Side-chain replacements in a minibinder against a glyoxalase

Target, a glyoxalase from Pseudomonadota (possibly one domain of it): MAKVIGLGGIFFKSKDPKALAQWYKNHLQLPVEPWGGAAFYLNNLEPIAGSSYSVWTPMSDDTDYLDPSTQPFMFNLIVDDLNEALAQVKNGGAQIIAETEESEFGRFGWFIDPDGNKVELWQPST

Starting binder, 89 residues: MRTLRITRVEPPSDSDGFTVAGAYQTSEGAYLEFALKDDRVRFYYSDGDEEVETIVEAEDAAEYISKSPVFRRFFRLALFALIALFASR

Modelled complex:
Amino acid sequence: MAKVIGLGGIFFKSKDPKALAQWYKNHLQLPVEPWGGAAFYLNNLEPIAGSSYSVWTPMSDDTDYLDPSTQPFMFNLIVDDLNEALAQVKNGGAQIIAETEESEFGRFGWFIDPDGNKVELWQPST
Amino acid sequence: MRTLRITRVEPPSDSDGFTVAGAYQTSEGAYLEFALKDDRVRFYYSDGDEEVETIVEAEDAAEYISKSPVFRRFFRLALFALIALFASR
Repeated sequence: MAKVIGLGGIFFKSKDPKALAQWYKNHLQLPVEPWGGAAFYLNNLEPIAGSSYSVWTPMSDDTDYLDPSTQPFMFNLIVDDLNEALAQVKNGGAQIIAETEESEFGRFGWFIDPDGNKVELWQPST
Repeated sequence: MRTLRITRVEPPSDSDGFTVAGAYQTSEGAYLEFALKDDRVRFYYSDGDEEVETIVEAEDAAEYISKSPVFRRFFRLALFALIALFASR
């Protein structure tokens, strides 16, 4: 019986994919490749991210956790420095969510990108 | 920018057969606890004014967290604590 063994990627609609990719390249140093997106190779990430993991989970249709985004999803990007990343996207015109969170799992913050997507930034614990 | 700080603490000794995935004190004065027994998850919250305890089937845990008036704010914390607990089984 076949089974899922991992999360291979996310693919989402954008009003202008080229402009959006350039925005992430400019403000979060996303490693945009010539084909227009980014790939994060798992073998290269293990030494950097340690025991970090990708999460896939449905949420209740009436949750407000994704607010103020009206998109039916949120994705998470791992960053090396949460405060600097939030400052960078703010300078890029993103709406910053005022609350951040810090726990044994690291530091978390949120912003709304140019397409209106809510994005979670995660600085894992060192 | 406001930071909600969440510090792991030692849970009370009352386990009721549940294994505590994590017990936390927040910088706003709340205590949260997430625990597992067999295929059930217990969510506990207390802040001096409000106290909530809910037990759900484990398969419903993520949905419950995401819609709970109390726990949806702590979705990231609860989910990560439960992931760590299930991984240790």

The site has two parts. The binder's first strand pairs, backbone to backbone, with target A98, T100 and E102, in an acidic stretch that continues to E104. The binder's two helices cover the target loop from M59 to Y65, an aromatic patch (Y53, F105, F108, W122) and nearby E120.

Every structure and outcome here is computed, and none has been confirmed by experiment. Each step makes one or two replacements in the working design, the best binder so far.

Step 1. How does G to R at position 22 affect the binder's affinity for the target? Prediction: affinity increases. Glycine, on the binder's second strand, has no lasting contact with the target, whereas arginine forms a salt bridge with target E104. Binder R2 also gains a salt bridge with target E99. Added positive charge probably suits this acidic stretch. R22 joins the working design.

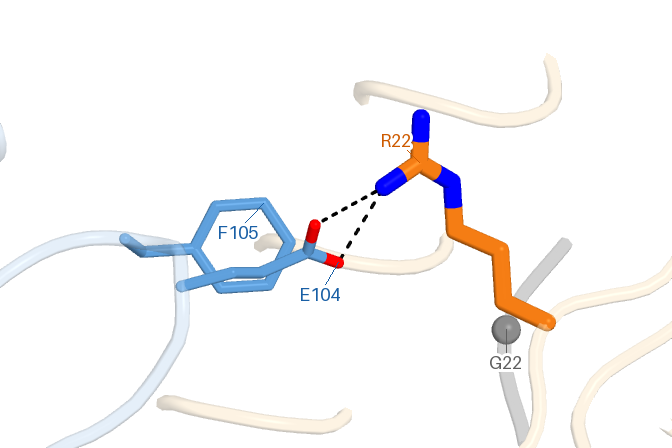
G to R at position 22, with the old side chain in gray, the new one in orange, and target E104 and F105 in blue. Each close-up shows one of several predicted models, with close polar atoms joined by dashes; the description keeps to bonds found in a majority of the models.

Step 2. Would swapping R to H at position 76 be an upgrade for binding? Prediction: no, a downgrade. On the second helix, both side chains rest against target F108 and E120, but the salt bridge to E120 becomes a hydrogen bond. Histidine, shorter and mostly neutral, is likely a poorer partner for the carboxylate. The binder keeps R76.

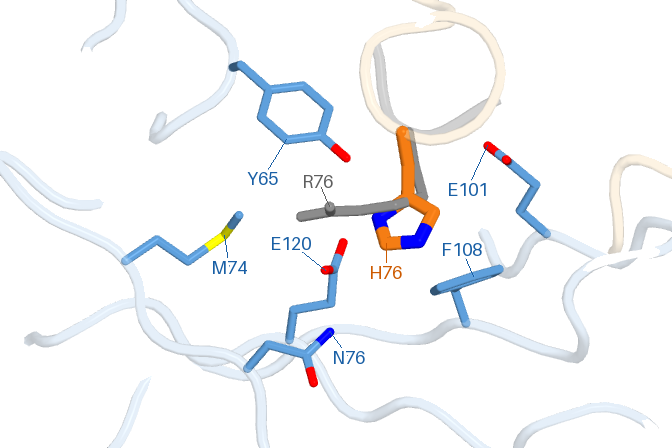
R to H at position 76, with target F108 and E120.

Step 3. What is the net effect on binding of L to Y at position 4 with I to W at position 83? Prediction: a large net loss. Binder Y4 preserves the strand pairing and adds contact with target E99. On the second helix, W83 only grazes target Y53, against which isoleucine fits closely. Bulk may be a problem at either position, and neither replacement is kept.

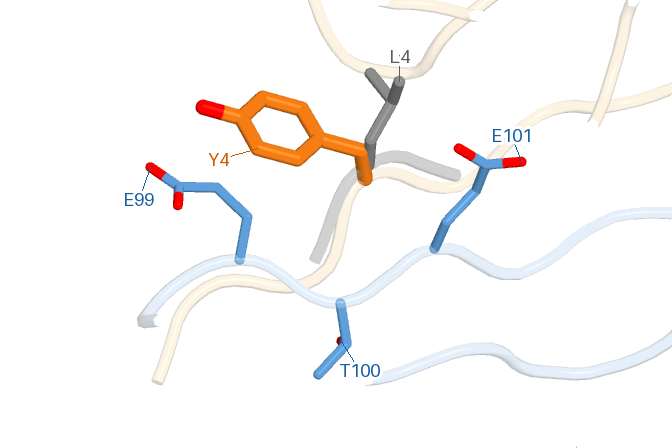
L to Y at position 4, with target E99, T100 and E101.

Step 4. What happens to affinity with R to Y at position 72 and F to Y at position 80? Prediction: it decreases. Both lie on the second helix. Binder Y72 gives up the salt bridge to target D64, while Y80 retains the aromatic contacts and adds target V55. The lost charge pair is a plausible cause, though it is not tested alone. The working design stands.

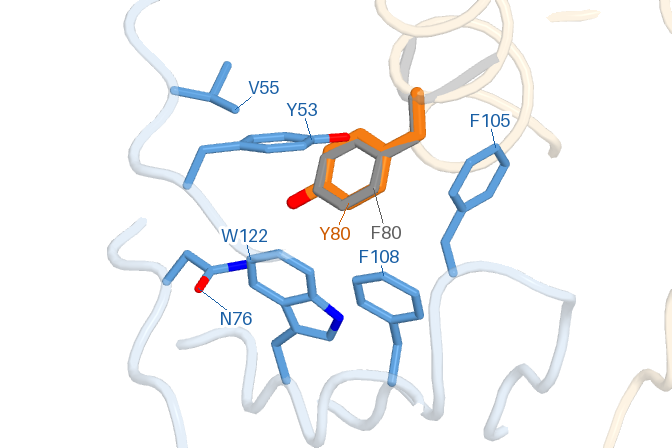
F to Y at position 80, with target Y53, V55, F105, F108 and W122.

Step 5. Suppose the binder takes R to A at position 76 and L to Y at position 77: is that an upgrade for binding? Prediction: no, a severe downgrade. Alanine cannot form the salt bridge to target E120. Next to it, tyrosine merely brushes target F105, leucine's packing partner, and binder I6 loses contact with target E101 and S103. Either replacement could be responsible, and both are dropped.

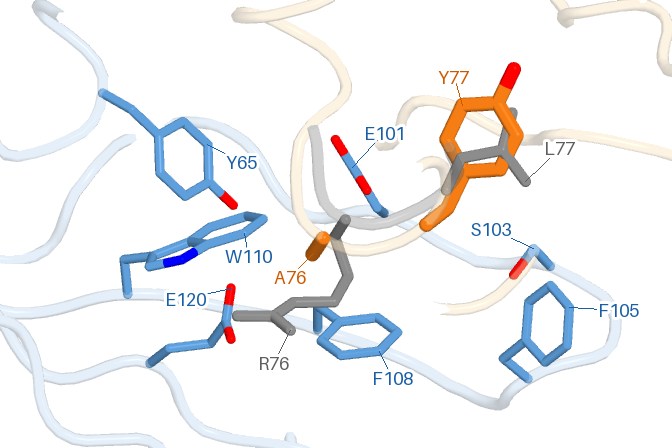
R to A at position 76 and L to Y at position 77, with target F105, F108 and E120.

Step 6. On balance, what do L to F at position 4 and L to Y at position 77 do to binding? Prediction: a large net loss. In the working design, these leucines pair with the target strand and lie against target F105, respectively. The variant cannot be placed reliably on the target, so contacts offer no explanation. Both leucines stay.

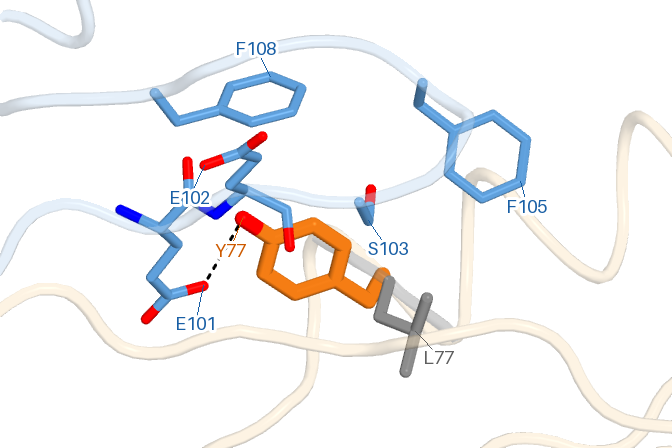
L to Y at position 77, with target E101, S103 and F105.

Step 7. How does affinity respond to S to D at position 68 with F to Y at position 75? Prediction: it increases. Binder position 68, in a loop, has no persistent target contact before or after. On the second helix, Y75 lies against target M59 and Y65 just as phenylalanine does, while binder A81 loosens from target F105. These contacts do not explain the gain. Both replacements enter the working design.

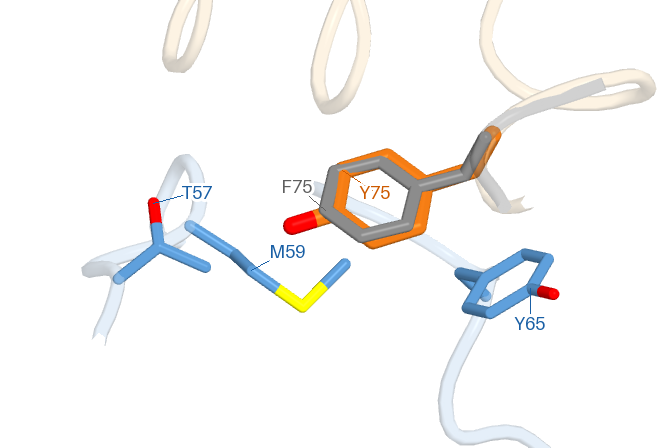
F to Y at position 75, with target T57, M59 and Y65.

Step 8. Would M to E at position 1 with E to D at position 63 upgrade binding? Prediction: no, a downgrade. The binder's terminal methionine nestles against target L86, I96, A98 and T100, and glutamate loses this largely nonpolar patch. On the first helix, position 63 only skims target S60 either way, so the lost methionine is the likelier cause. Neither replacement is kept.

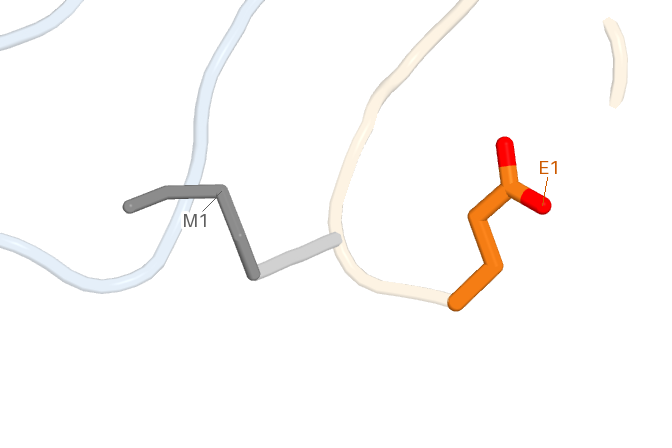
M to E at position 1, with the old binder laid onto the new pose.

Step 9. What is the net result for binding of L to A at position 4 with L to Y at position 77? Prediction: a large net loss. Alanine maintains the strand pairing. Tyrosine trades target F105 for packing and a backbone hydrogen bond with target E101, and binder I6 loses target S103. Steps 5 and 6 share this tyrosine, which suggests a poor fit, although none of the three isolates it. The working design is unchanged.

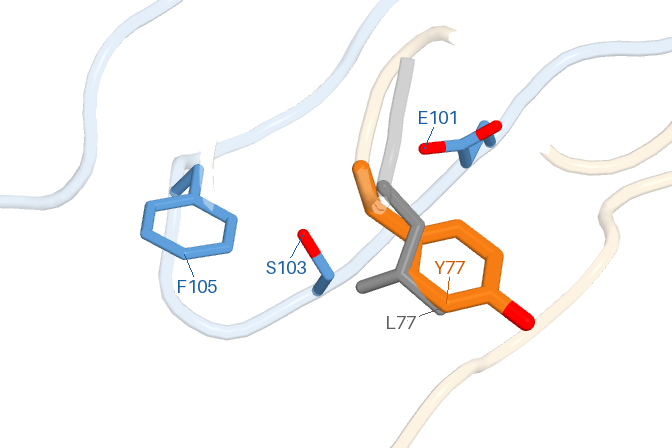
L to Y at position 77, with target E101, S103 and F105.

Step 10. How do S to K at position 66 and Y to M at position 75 affect affinity? Prediction: affinity decreases. On the first helix, lysine replaces serine's hydrogen bonds to target S60 and T63 with one to the backbone of target P58. Methionine retains tyrosine's partners, but binder K67 loses target S60, and binder R72 loses its salt bridge. The hold on this target loop appears to loosen, and the pair is discarded.

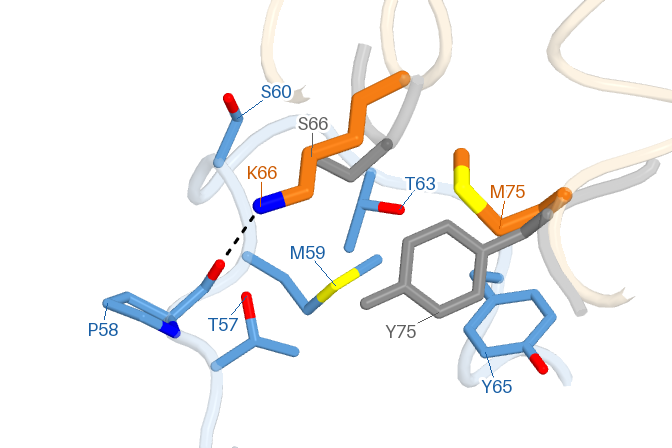
S to K at position 66 and Y to M at position 75, with target P58, M59, S60, T63 and Y65.

Step 11. Is I to Q at position 6 with R to M at position 72 an upgrade for binding? Prediction: no, more of a wash. On the first strand, glutamine exchanges packing against target E101 and S103 for a hydrogen bond to E101. Methionine forfeits the salt bridge but lies along target T63, D64 and Y65. Gains and losses may cancel, and the working design stays as it is.

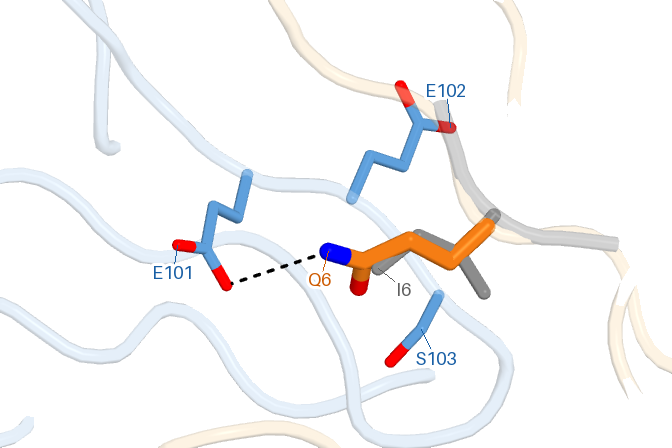
I to Q at position 6, with target E101, E102 and S103.

Step 12. What net change in binding follows Y to I at position 75 with A to F at position 81? Prediction: a large net loss. Isoleucine still meets target M59 and Y65, but F81, further along the helix, finds no stable target partner. Binder R22 loses its salt bridge to target E104, and binder Y24 its packing there, so the larger side chain may be displacing neighbors. Neither replacement is kept.

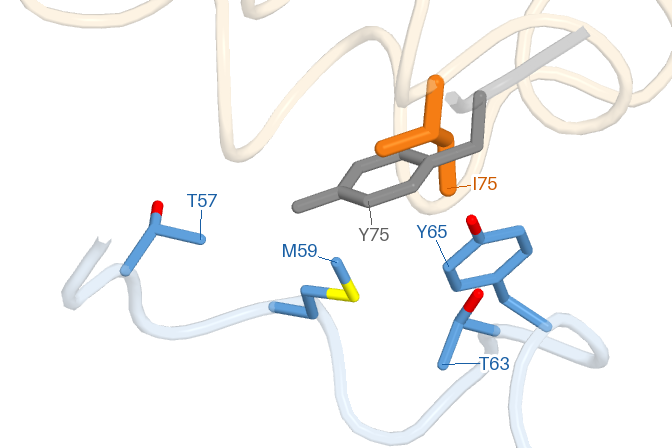
Y to I at position 75, with target M59 and Y65.

Step 13. What do E to S at position 63 and R to Y at position 76 do to affinity? Prediction: it decreases sharply. Binder position 63 remains at the margin of the interface. Tyrosine hydrogen-bonds to target E101 and S103 but loses the salt bridge to E120, and binder F80 parts from target Y53. The new bonds apparently cannot make up for these losses. Both replacements are dropped.

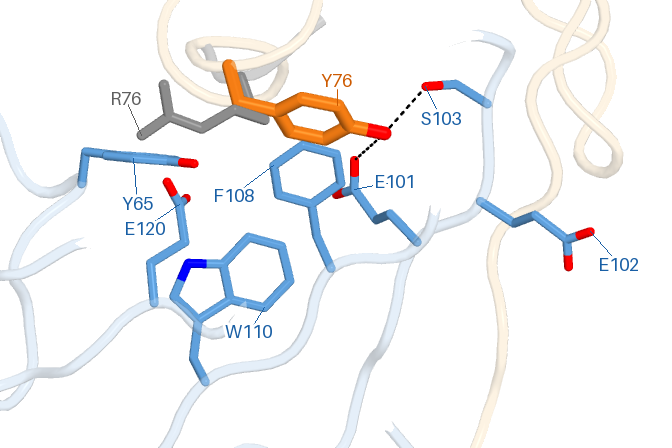
R to Y at position 76, with target E101, S103, F108, W110 and E120.

Step 14. Suppose the replacement is T to H at position 3: is binding upgraded? Prediction: no, it is about the same. Either residue on the first strand hydrogen-bonds to target T100, which may explain the tolerance. Binder R2 gains packing against target E99, while binder M1 loses it against T100. The working design retains threonine.

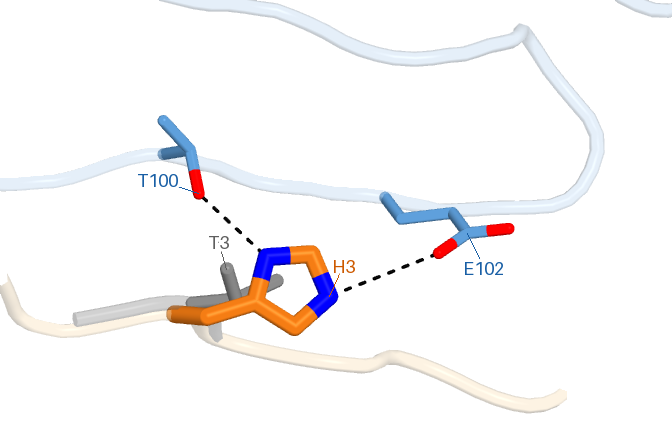
T to H at position 3, with target T100 and E102.

Step 15. What is the net effect on binding of R to W at position 72 with Y to V at position 75? Prediction: a large net loss. Tryptophan touches target D64 without pairing with its charge, and the small valine reaches target Y65 but not M59. Binder R5 also loses its salt bridge to target E102. Lost charge pairs and lost packing may both contribute. The working design stands.

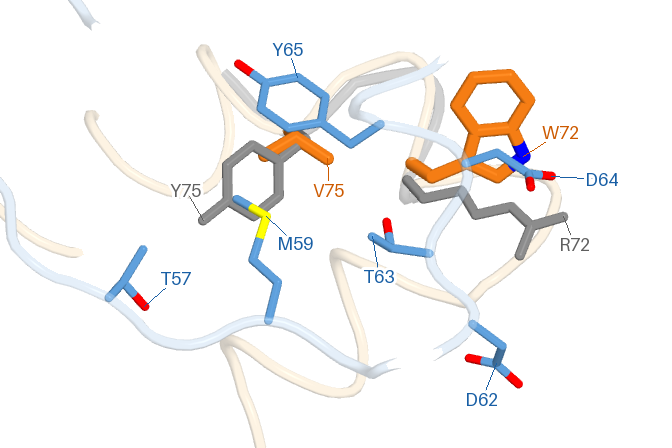
R to W at position 72 and Y to V at position 75, with target M59, D64 and Y65.

Step 16. How is affinity affected by I to H at position 6 with F to D at position 80? Prediction: affinity increases. Histidine preserves the strand pairing and hydrogen-bonds to target E101. Aspartate gives up target F108 and W122, stays against F105 and hydrogen-bonds to Y53. Binder R2 and L4 also gain packing against target E99. The new polar bonds may outweigh the lost aromatic contacts, but neither replacement can be credited alone. Both are carried forward.

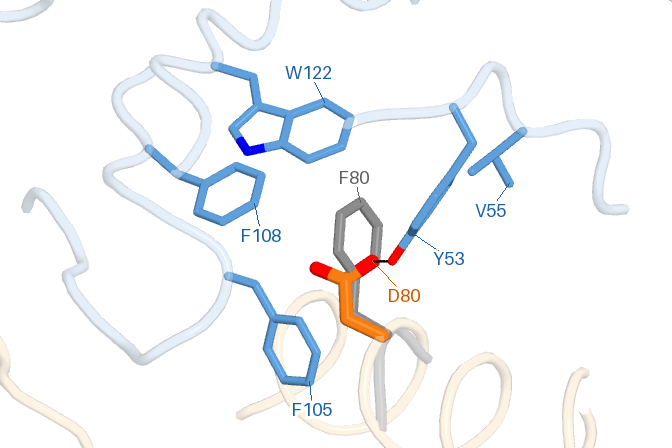
F to D at position 80, with target Y53, F105, F108 and W122.

Step 17. Would R to H at position 2 with R to V at position 76 be an upgrade for binding? Prediction: no, a severe downgrade. Histidine keeps the backbone bonds to target A98 and T100 but loses contact with E99. Valine touches target F108 and W110 and cannot form the salt bridge to E120, again suggesting that this charge pair matters. Neither replacement is kept.

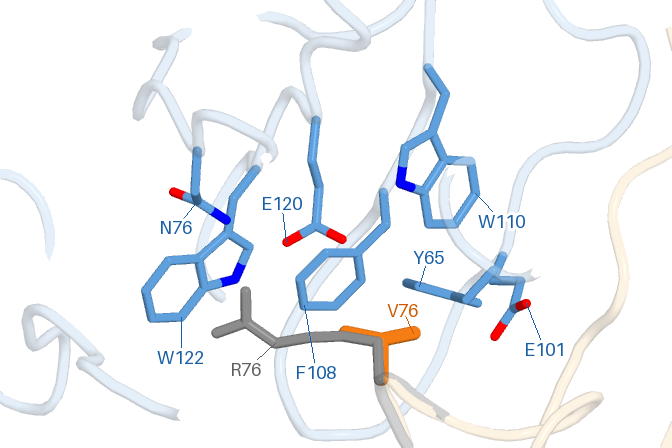
R to V at position 76, with target F108, W110 and E120.

The best design overall comes from step 16 and is predicted to bind far better than the start, with a confidently modelled interface. It carries I to H at position 6, G to R at position 22, S to D at position 68, F to Y at position 75 and F to D at position 80.

Final binder: MRTLRHTRVEPPSDSDGFTVARAYQTSEGAYLEFALKDDRVRFYYSDGDEEVETIVEAEDAAEYISKDPVFRRFYRLALDALIALFASR

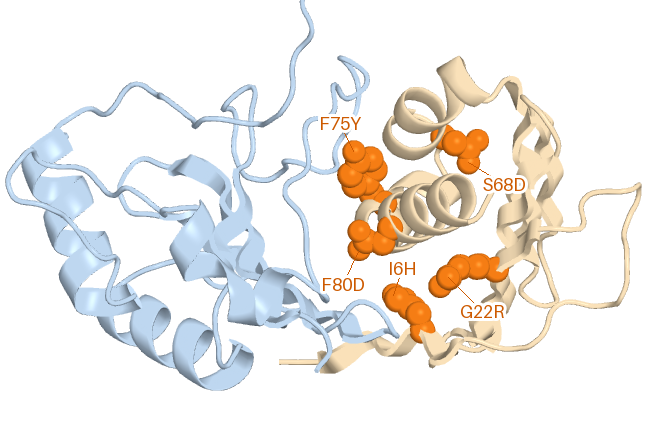
The whole final complex, with the target in pale blue, the binder in pale orange and the side chains that differ from the start as orange spheres.

Along the target's acidic stretch, the predictions favor a binder strand paired through the backbone at positions 2, 4 and 6, with positive side chains nearby: binder R5 for target E102, and binder R8 and R22 for target E104. Only R22 is shown to help on its own. Position 1 appears to suit a nonpolar side chain, and position 3 accepts threonine or histidine.

On the binder's helices, the predictions favor arginine at position 76, since every variant there loses the salt bridge to target E120 and fares worse. Paired replacements give more tentative support to leucine at 77 against target F105, an aromatic ring at 75 against target M59 and Y65, and a small hydrogen-bonding residue at 66. Arginine suits position 72, though methionine is tolerated in one pairing. Histidine at 6 and aspartate at 80 are favored together, so even the aromatic patch can accept a polar partner.

The predictions argue against giving up binder R76 and against tyrosine at 77. Less certainly, they disfavor aromatics at 4 and 72 and extra bulk at 81 and 83, each seen only alongside another replacement.